Engineer: The target is a DUF3263 domain-containing protein from Actinomycetes, possibly a single domain of it: MDALFNRWAPRDYLDIDAILASGRYTREQLLTIAAEHNPGFDRGMFAESLFYLRRIPDRDFTPYEVTTDAVAAMRLRFADWEQQLTN

The starting design is a 71-residue minibinder: SLALAIANEQMAILILRVLVRNILRKMNGGKDEEIDEELKEDKEEMKEILKNFPELYEKYKNFIDAFLSSN

In silico complex, binder last:
């Protein structure tokens, strides 16, 4: 199966991680914004979206000039968030 | 099937992208013509996924209905 732009969108994970790192919004505030924008928002589907970060290999982050250490740290933060949403 | 599993992954990533874009638009005061155009492209991508995998509609029904009806 040829890759679609969605499968090759490591930028989305980097952007949400940067927003959280900025301190402008907490994890819960982001979920509130999502629910306000779309009343069909579901925390379970969002946890599934976070899970799919593990399907994106490190090499796909190369165009965004992030270190493998930075990517590894980001993966841990998203795994923690996913766990909070599913526990 | 494998194809359906891949399509579900595509939908999940697209939902995350829509979230990011709505957050960025809110940070820009709710007005951003470039992000609005990108969200329009996201709607078309969602429609294409559903055209090829209509069974995904039931899983994401409420999200899809709200997103595709928005301007």
């Amino acid at each position: 199966m040829d890759a679609l732009f969605n499968r090759w969108a490591p930028r989305d994970y980097l952007d949400i991680d940067a927003i959280l790192a900025s301190g402008r919004y907490t994890r819960e505030q982001l979920l509130t914004i999502a629910a306000e924008h779309n009343p069909g928002f579901d925390r379970g589907m969002f946890a599934e979206s976070l899970f799919y970060l593990r399907r994106i290999p490190d090499r796909d982050f190369t165009p965004y000039e992030v270190t493998t250490d930075a990517v590894a740290a980001m993966r841990l933060r998203f795994a923690d968030w996913e766990q909070q949403l599913t526990n | 099937s494998l194809a359906l599993a891949i399509a579900n992954e595509q939908m999940a990533i697209l939902i995350l992208r829509v979230l990011v874009r709505n957050i960025l638009r809110k940070m820009n005061g709710g007005k951003d013509e470039e992000i609005d155009e990108e969200l329009k492209e996201d709607k078309e991508e969602m429609k294409e996924i559903l055209k090829n995998f209509p069974e995904l509609y039931e899983k994401y029904k409420n999200f899809i209905d709200a997103f595709l009806s928005s301007n």

How does it sit?

Analyst: All structures and effects here are computed rather than measured, with each effect resting on how a structure prediction model rates the interface.

Binder helix 1 makes most of the contacts. Its Asn8, Glu9 and Ala12 gather around target Tyr52. In the middle, its Leu16 and Leu19 meet target Phe46, and farther along its Ile23 and Met27 cover target Ile19 and Tyr25. From binder helix 3, Lys59 forms a salt bridge with target Glu48, while Tyr60 and Phe63 rest on target Met45.

Engineer: What does Lys26His do in binder helix 1?

Analyst: It is predicted to stabilize the complex, and this variant becomes the baseline. The lysine lies against target Ile33. Histidine keeps that contact and adds target His37, although binder Val20 loses target Asp15. A compact ring may fit these two neighbors better than a long, flexible, charged chain.

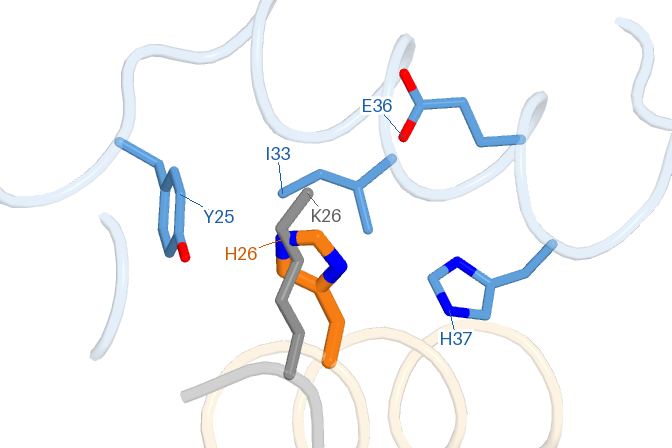
Lys26His beside target Ile33 and His37, with the old side chain gray, the new one orange and target residues blue. These views use one predicted model apiece and draw its polar contacts as dashes; the text counts only contacts that most of the models share.

Engineer: And Leu16Tyr, in the middle of that helix?

Analyst: The mutation is predicted to be neutral, so leucine stays. Both side chains touch target Asp12, Tyr13, Phe46 and Ser49. Tyrosine adds a hydrogen bond to the backbone of target Asp12 but gives up target Ile16. The bond may only repay the cost of taking a hydroxyl out of water.

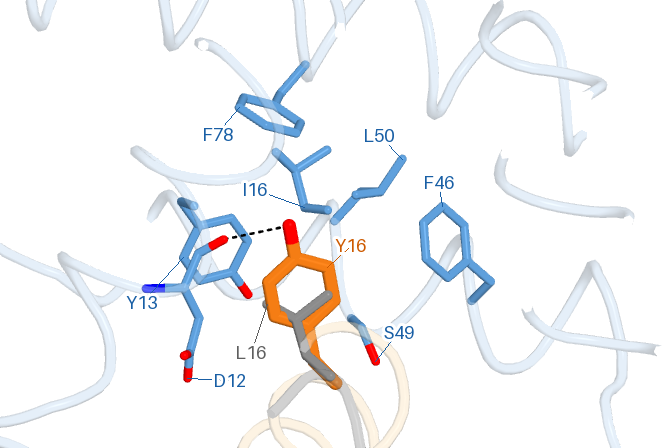
Leu16Tyr among target Asp12, Tyr13, Ile16, Phe46 and Ser49.

Engineer: What about Leu16Phe, the ring without the hydroxyl?

Analyst: By the model, it is about as likely to bind as the baseline, which is unchanged. Phenylalanine exchanges target Ile16 for Leu50 and keeps leucine's other partners. That looks like an even trade of hydrophobic contacts.

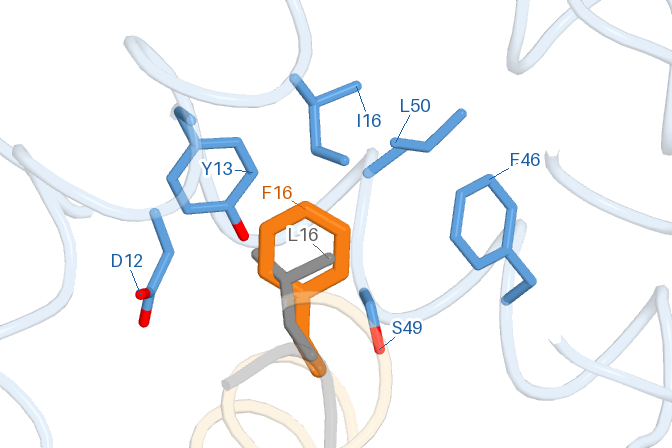
Leu16Phe with target Tyr13, Ile16, Phe46 and Leu50.

Engineer: How does Leu19Val fare, one turn along?

Analyst: It is predicted to be beneficial and is carried forward. Leucine touches target Ala34, Phe41 and Phe46, whereas valine keeps just the phenylalanines. Meanwhile, binder Ile23 gains target Ile33, and binder Leu16 loses target Ile16. The shorter side chain may let the helix settle more comfortably, though the contacts alone do not establish that.

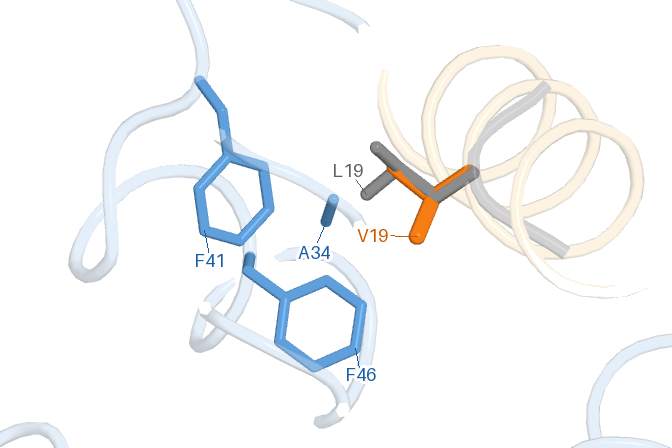
Leu19Val near target Ala34, Phe41 and Phe46.

Engineer: With His26 and Val19 in place, what happens with Met27Trp?

Analyst: This helix 1 mutation is predicted to destabilize the complex greatly, and methionine is retained. Tryptophan meets the same target residues, Ile19, Arg24 and Tyr25, so the differences lie elsewhere. Binder Val19 leaves target Phe46 for Asn38, and binder Asn22 forms a hydrogen bond to that asparagine. On helix 3, Phe63 loses its backbone hydrogen bond to target Asn38, and Asn62 loses target Gly40. Making room for a rigid indole in place of flexible methionine may disturb the seating of both helices.

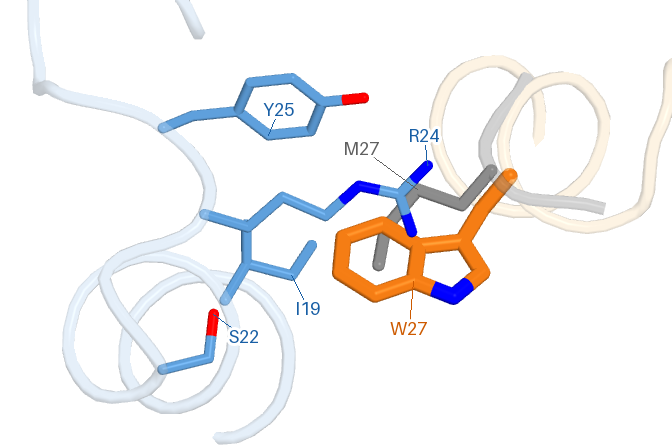
Met27Trp against target Ile19, Arg24 and Tyr25.

Engineer: What does the model make of Ala66Lys in helix 3?

Analyst: It rates the variant less likely to bind, so alanine remains. Alanine only grazes the target loop from Asn38 to Gly40. Lysine leans on target Pro39, but binder Asn62 and Phe63 lose the same loop contacts as with Met27Trp, and binder Val19 again leaves target Phe46. The local gain seems to cost more useful interactions.

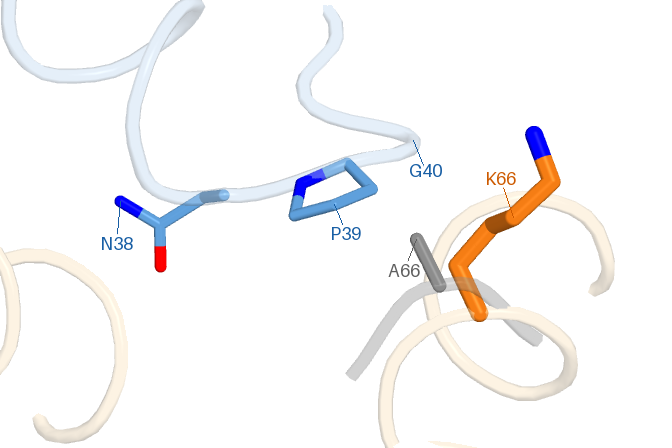
Ala66Lys beside target Asn38, Pro39 and Gly40.

Engineer: And Gln10Tyr, early in helix 1?

Analyst: The predicted effect is neutral, and the mutation is not kept. Glutamine hardly reaches target Phe5, while tyrosine lies against both Met1 and Phe5 of the target. Chain ends are often mobile, which could explain why covering this one brings no clear return.

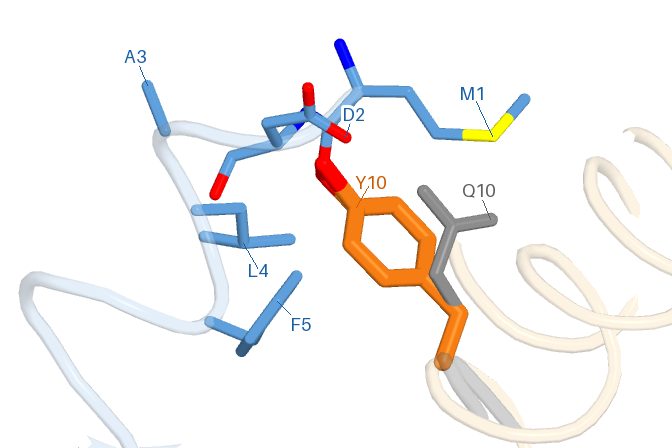
Gln10Tyr near the target segment from Met1 to Phe5.

Engineer: How does Leu16Phe behave now that the binder has Val19?

Analyst: Here it is predicted to be deleterious, so the baseline keeps leucine. The ring adds target Ser49 and Leu50 to leucine's contacts with target Asp12, Tyr13 and Phe46. However, binder Asn62 loses target Gly40, and target Asn38 hydrogen bonds to binder Asn22 while losing its bond with binder Phe63. In this background, the added bulk may unsettle helix 3 from a distance.

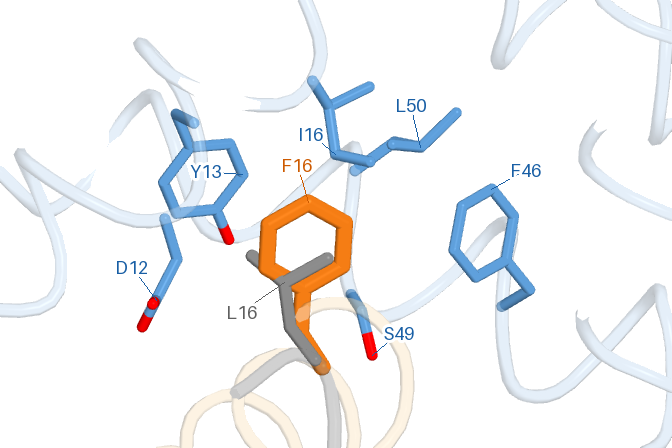
Leu16Phe amid target Asp12, Tyr13, Phe46, Ser49 and Leu50.

Engineer: What comes of Asn22Leu in helix 1?

Analyst: The variant is more likely to bind, by the model, and becomes the baseline. Leucine rests on target His37, as asparagine does. Hydrogen bonds appear from binder His26 to target His37 and from binder Tyr60 to target Glu48, while binder Ile23 and Met27 lose target Ile33 and Arg24, respectively. Leucine may cover the histidine ring better. Its side chain also cannot hydrogen bond to target Asn38, as Asn22 does in the deleterious variants so far.

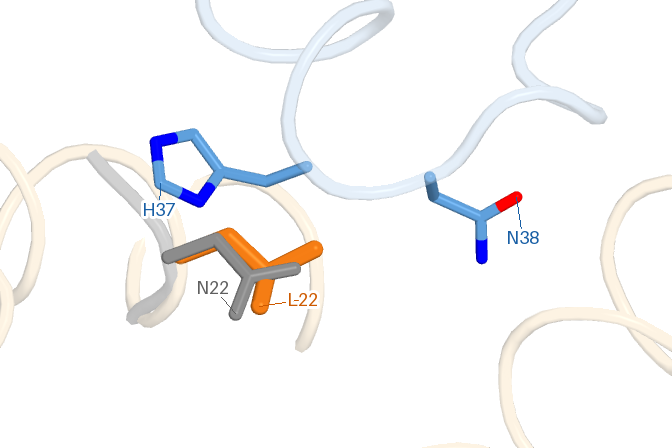
Asn22Leu next to target His37 and Asn38.

Engineer: On that baseline, what about Ala66Tyr?

Analyst: It is predicted to be neutral and is left out. Tyrosine turns alanine's glancing approach into packing against target Asn38 and Pro39, with no changes elsewhere. Size alone therefore seems not to explain the lysine result, although the two mutations sit on different baselines.

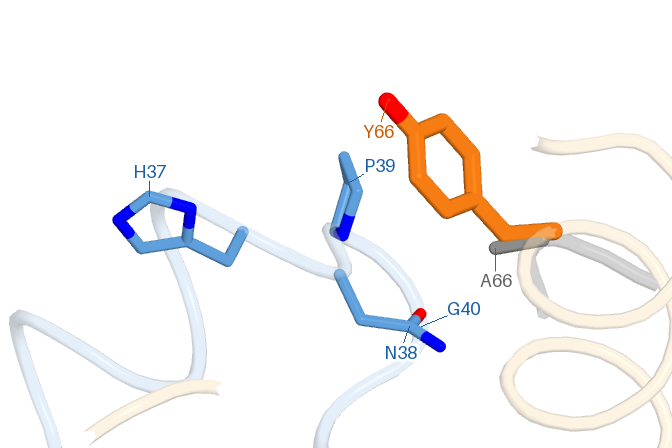
Ala66Tyr alongside target Asn38, Pro39 and Gly40.

Engineer: What follows from Asn8Asp, near the start of helix 1?

Analyst: Predicted stability is about the same, and asparagine stays. It hydrogen bonds to target Glu48 and Tyr52, whereas aspartate loses both bonds and brings a negative charge near Glu48. That would ordinarily look unfavorable, so the contacts do not explain the tolerance.

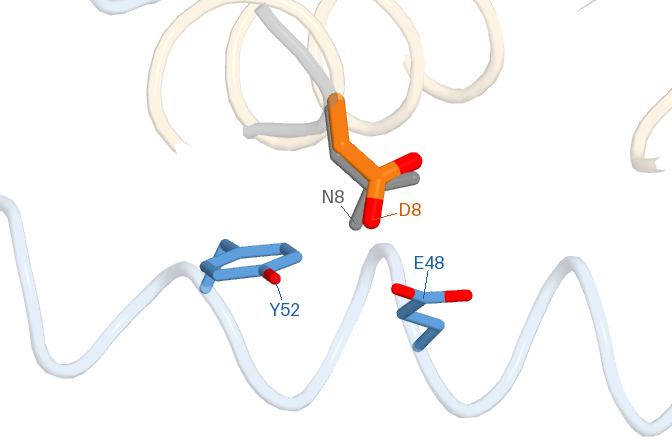
Asn8Asp with target Glu48 and Tyr52.

Engineer: And next door, Glu9Phe?

Analyst: That is predicted to be strongly deleterious and is not adopted. Glutamate lies against target Tyr52 and, in this baseline, forms a salt bridge with target Arg55. Phenylalanine cannot pair with that charge, and it meets target Phe5 and Met45 in a shifted pose. Binder Asn8 loses its hydrogen bonds, and binder Ala12 loses its backbone bond to target Ser49. The charge pair probably helps hold helix 1 in register.

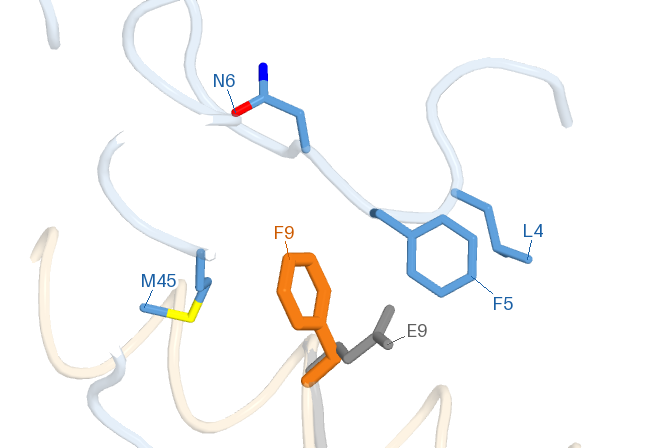
Glu9Phe near target Phe5 and Met45, with the old binder laid onto the new pose.

Engineer: What does Leu16Phe do with Leu22 in the binder?

Analyst: It comes out neutral in the prediction, leaving the baseline as it is. The ring keeps all of leucine's partners and adds target Leu50, this time without costing helix 3 any contacts. Tolerance of the ring seems to depend on the rest of the binder, but none of these backgrounds favors it.

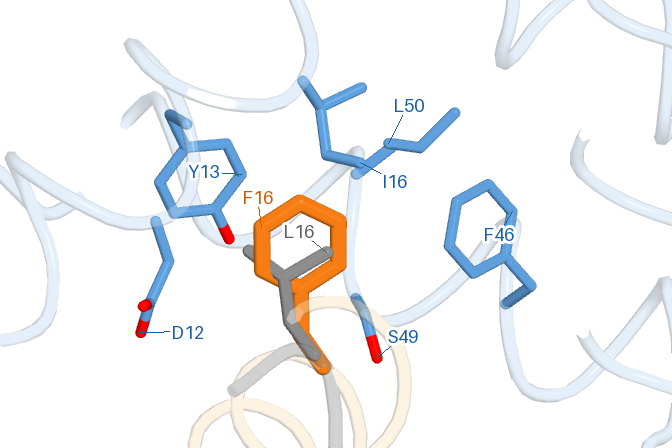
Leu16Phe surrounded by target Asp12, Tyr13, Phe46, Ser49 and Leu50.

Engineer: How about Asn62Thr in helix 3?

Analyst: The model finds binding about equally likely, so asparagine is kept. Threonine only brushes target Gly40, where asparagine makes steady contact, while binder Ile13 gains target Tyr13 and binder Ala66 gains target Pro39. Either these compensate, or the Gly40 contact matters little by itself.

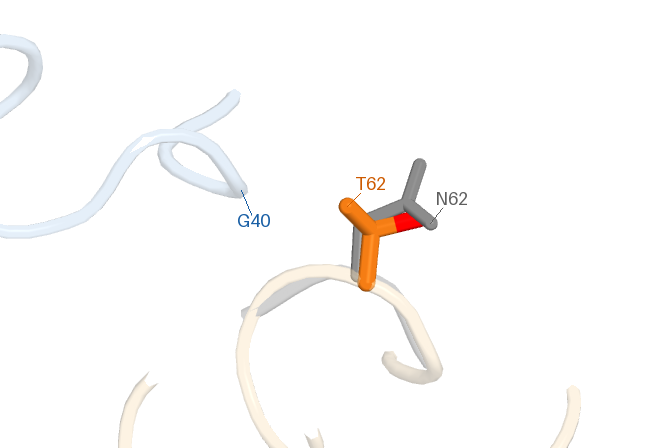
Asn62Thr beside target Gly40.

Engineer: What is the effect of Lys59Met, a turn earlier?

Analyst: A large destabilization is predicted, and lysine stays. Methionine has a similar shape but no charge, so the salt bridge to target Glu48 disappears. The binder shifts, placing Met59 on target Pro39 and taking its own Asn8 and Glu9 away from target Tyr52. As at binder position 9, a charge pair appears to help set the pose.

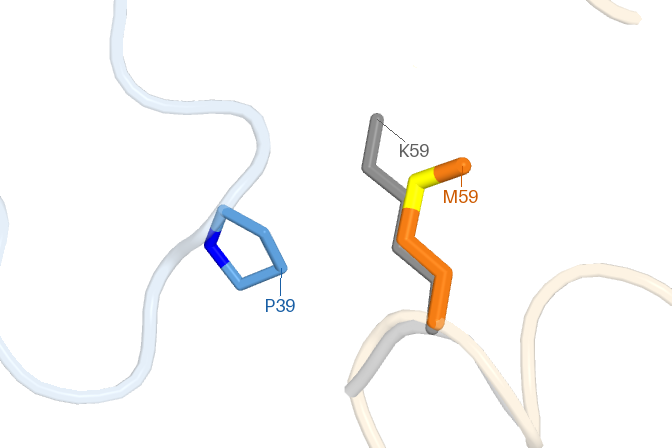
Lys59Met by target Pro39, with the old binder superimposed on the new pose.

Engineer: And its neighbor, Tyr60Phe?

Analyst: This is predicted to be neutral, so tyrosine remains. Removing the hydroxyl removes the hydrogen bond to target Glu48, but the ring still covers target Met45. Glu48 thus seems to need its charged partner much more than this extra bond.

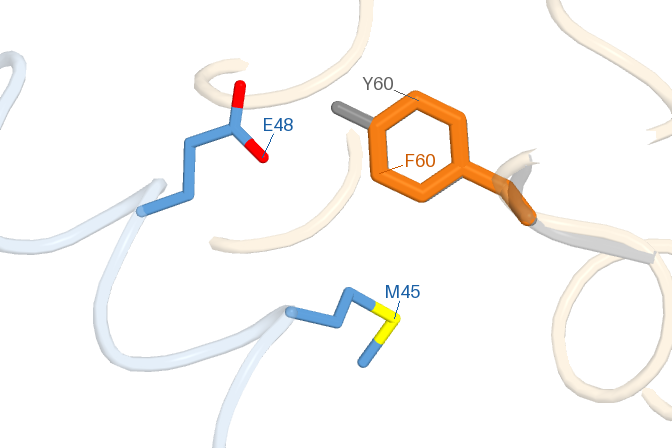
Tyr60Phe with target Met45 and Glu48.

Engineer: What about Gln10Met, back in helix 1?

Analyst: No real change in stability is predicted, and the baseline stands. Glutamine just skims target Leu4 here, and methionine finds no consistent partner. Together with the tyrosine result, this suggests a peripheral position.

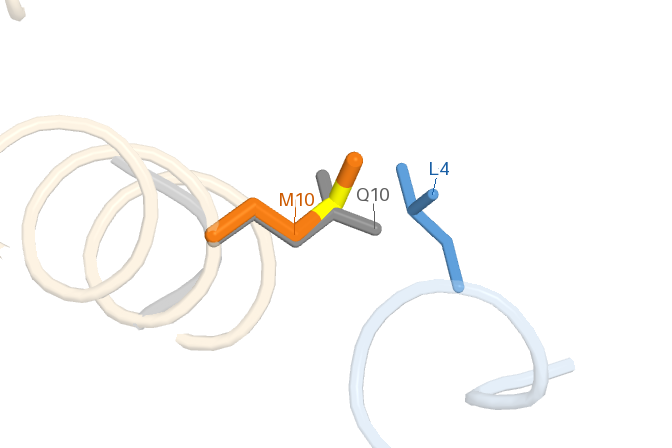
Gln10Met near target Leu4.

Engineer: Which design ranks highest overall?

Analyst: The variant combining Lys26His, Leu19Val and Asn22Leu, which has a confidently predicted interface and is, by the model, far more likely to bind than the start: SLALAIANEQMAILILRVVVRLILRHMNGGKDEEIDEELKEDKEEMKEILKNFPELYEKYKNFIDAFLSSN

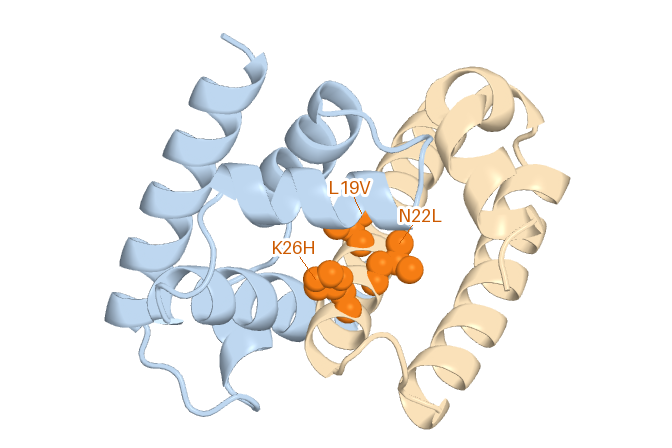
The whole final complex, with the target pale blue, the binder pale orange and the side chains from Leu19Val, Asn22Leu and Lys26His as orange spheres.

Engineer: So what does this target want from a binder?

Analyst: The predictions favor a hydrophobic helix face held in register by charge pairs: binder Glu9 with target Arg55, and binder Lys59 with target Glu48. Along that face, modest side chains do well, with valine at 19 against target Phe41 and Phe46, leucine sufficient at 16, and flexible methionine at 27. Around target His37, they favor nonpolar leucine at binder position 22 and histidine at 26. On helix 3, the best design keeps aromatic rings at 60 and 63 over target Met45, plus the backbone hydrogen bond between binder Phe63 and target Asn38.

Binder positions 8, 10 and 62 tolerate the mutations tried, and the hydroxyl at 60 appears optional. The predictions argue against nonpolar replacements for Glu9 or Lys59, tryptophan at 27, lysine at 66, and added bulk that gains local contact while loosening helix 3 from the target loop.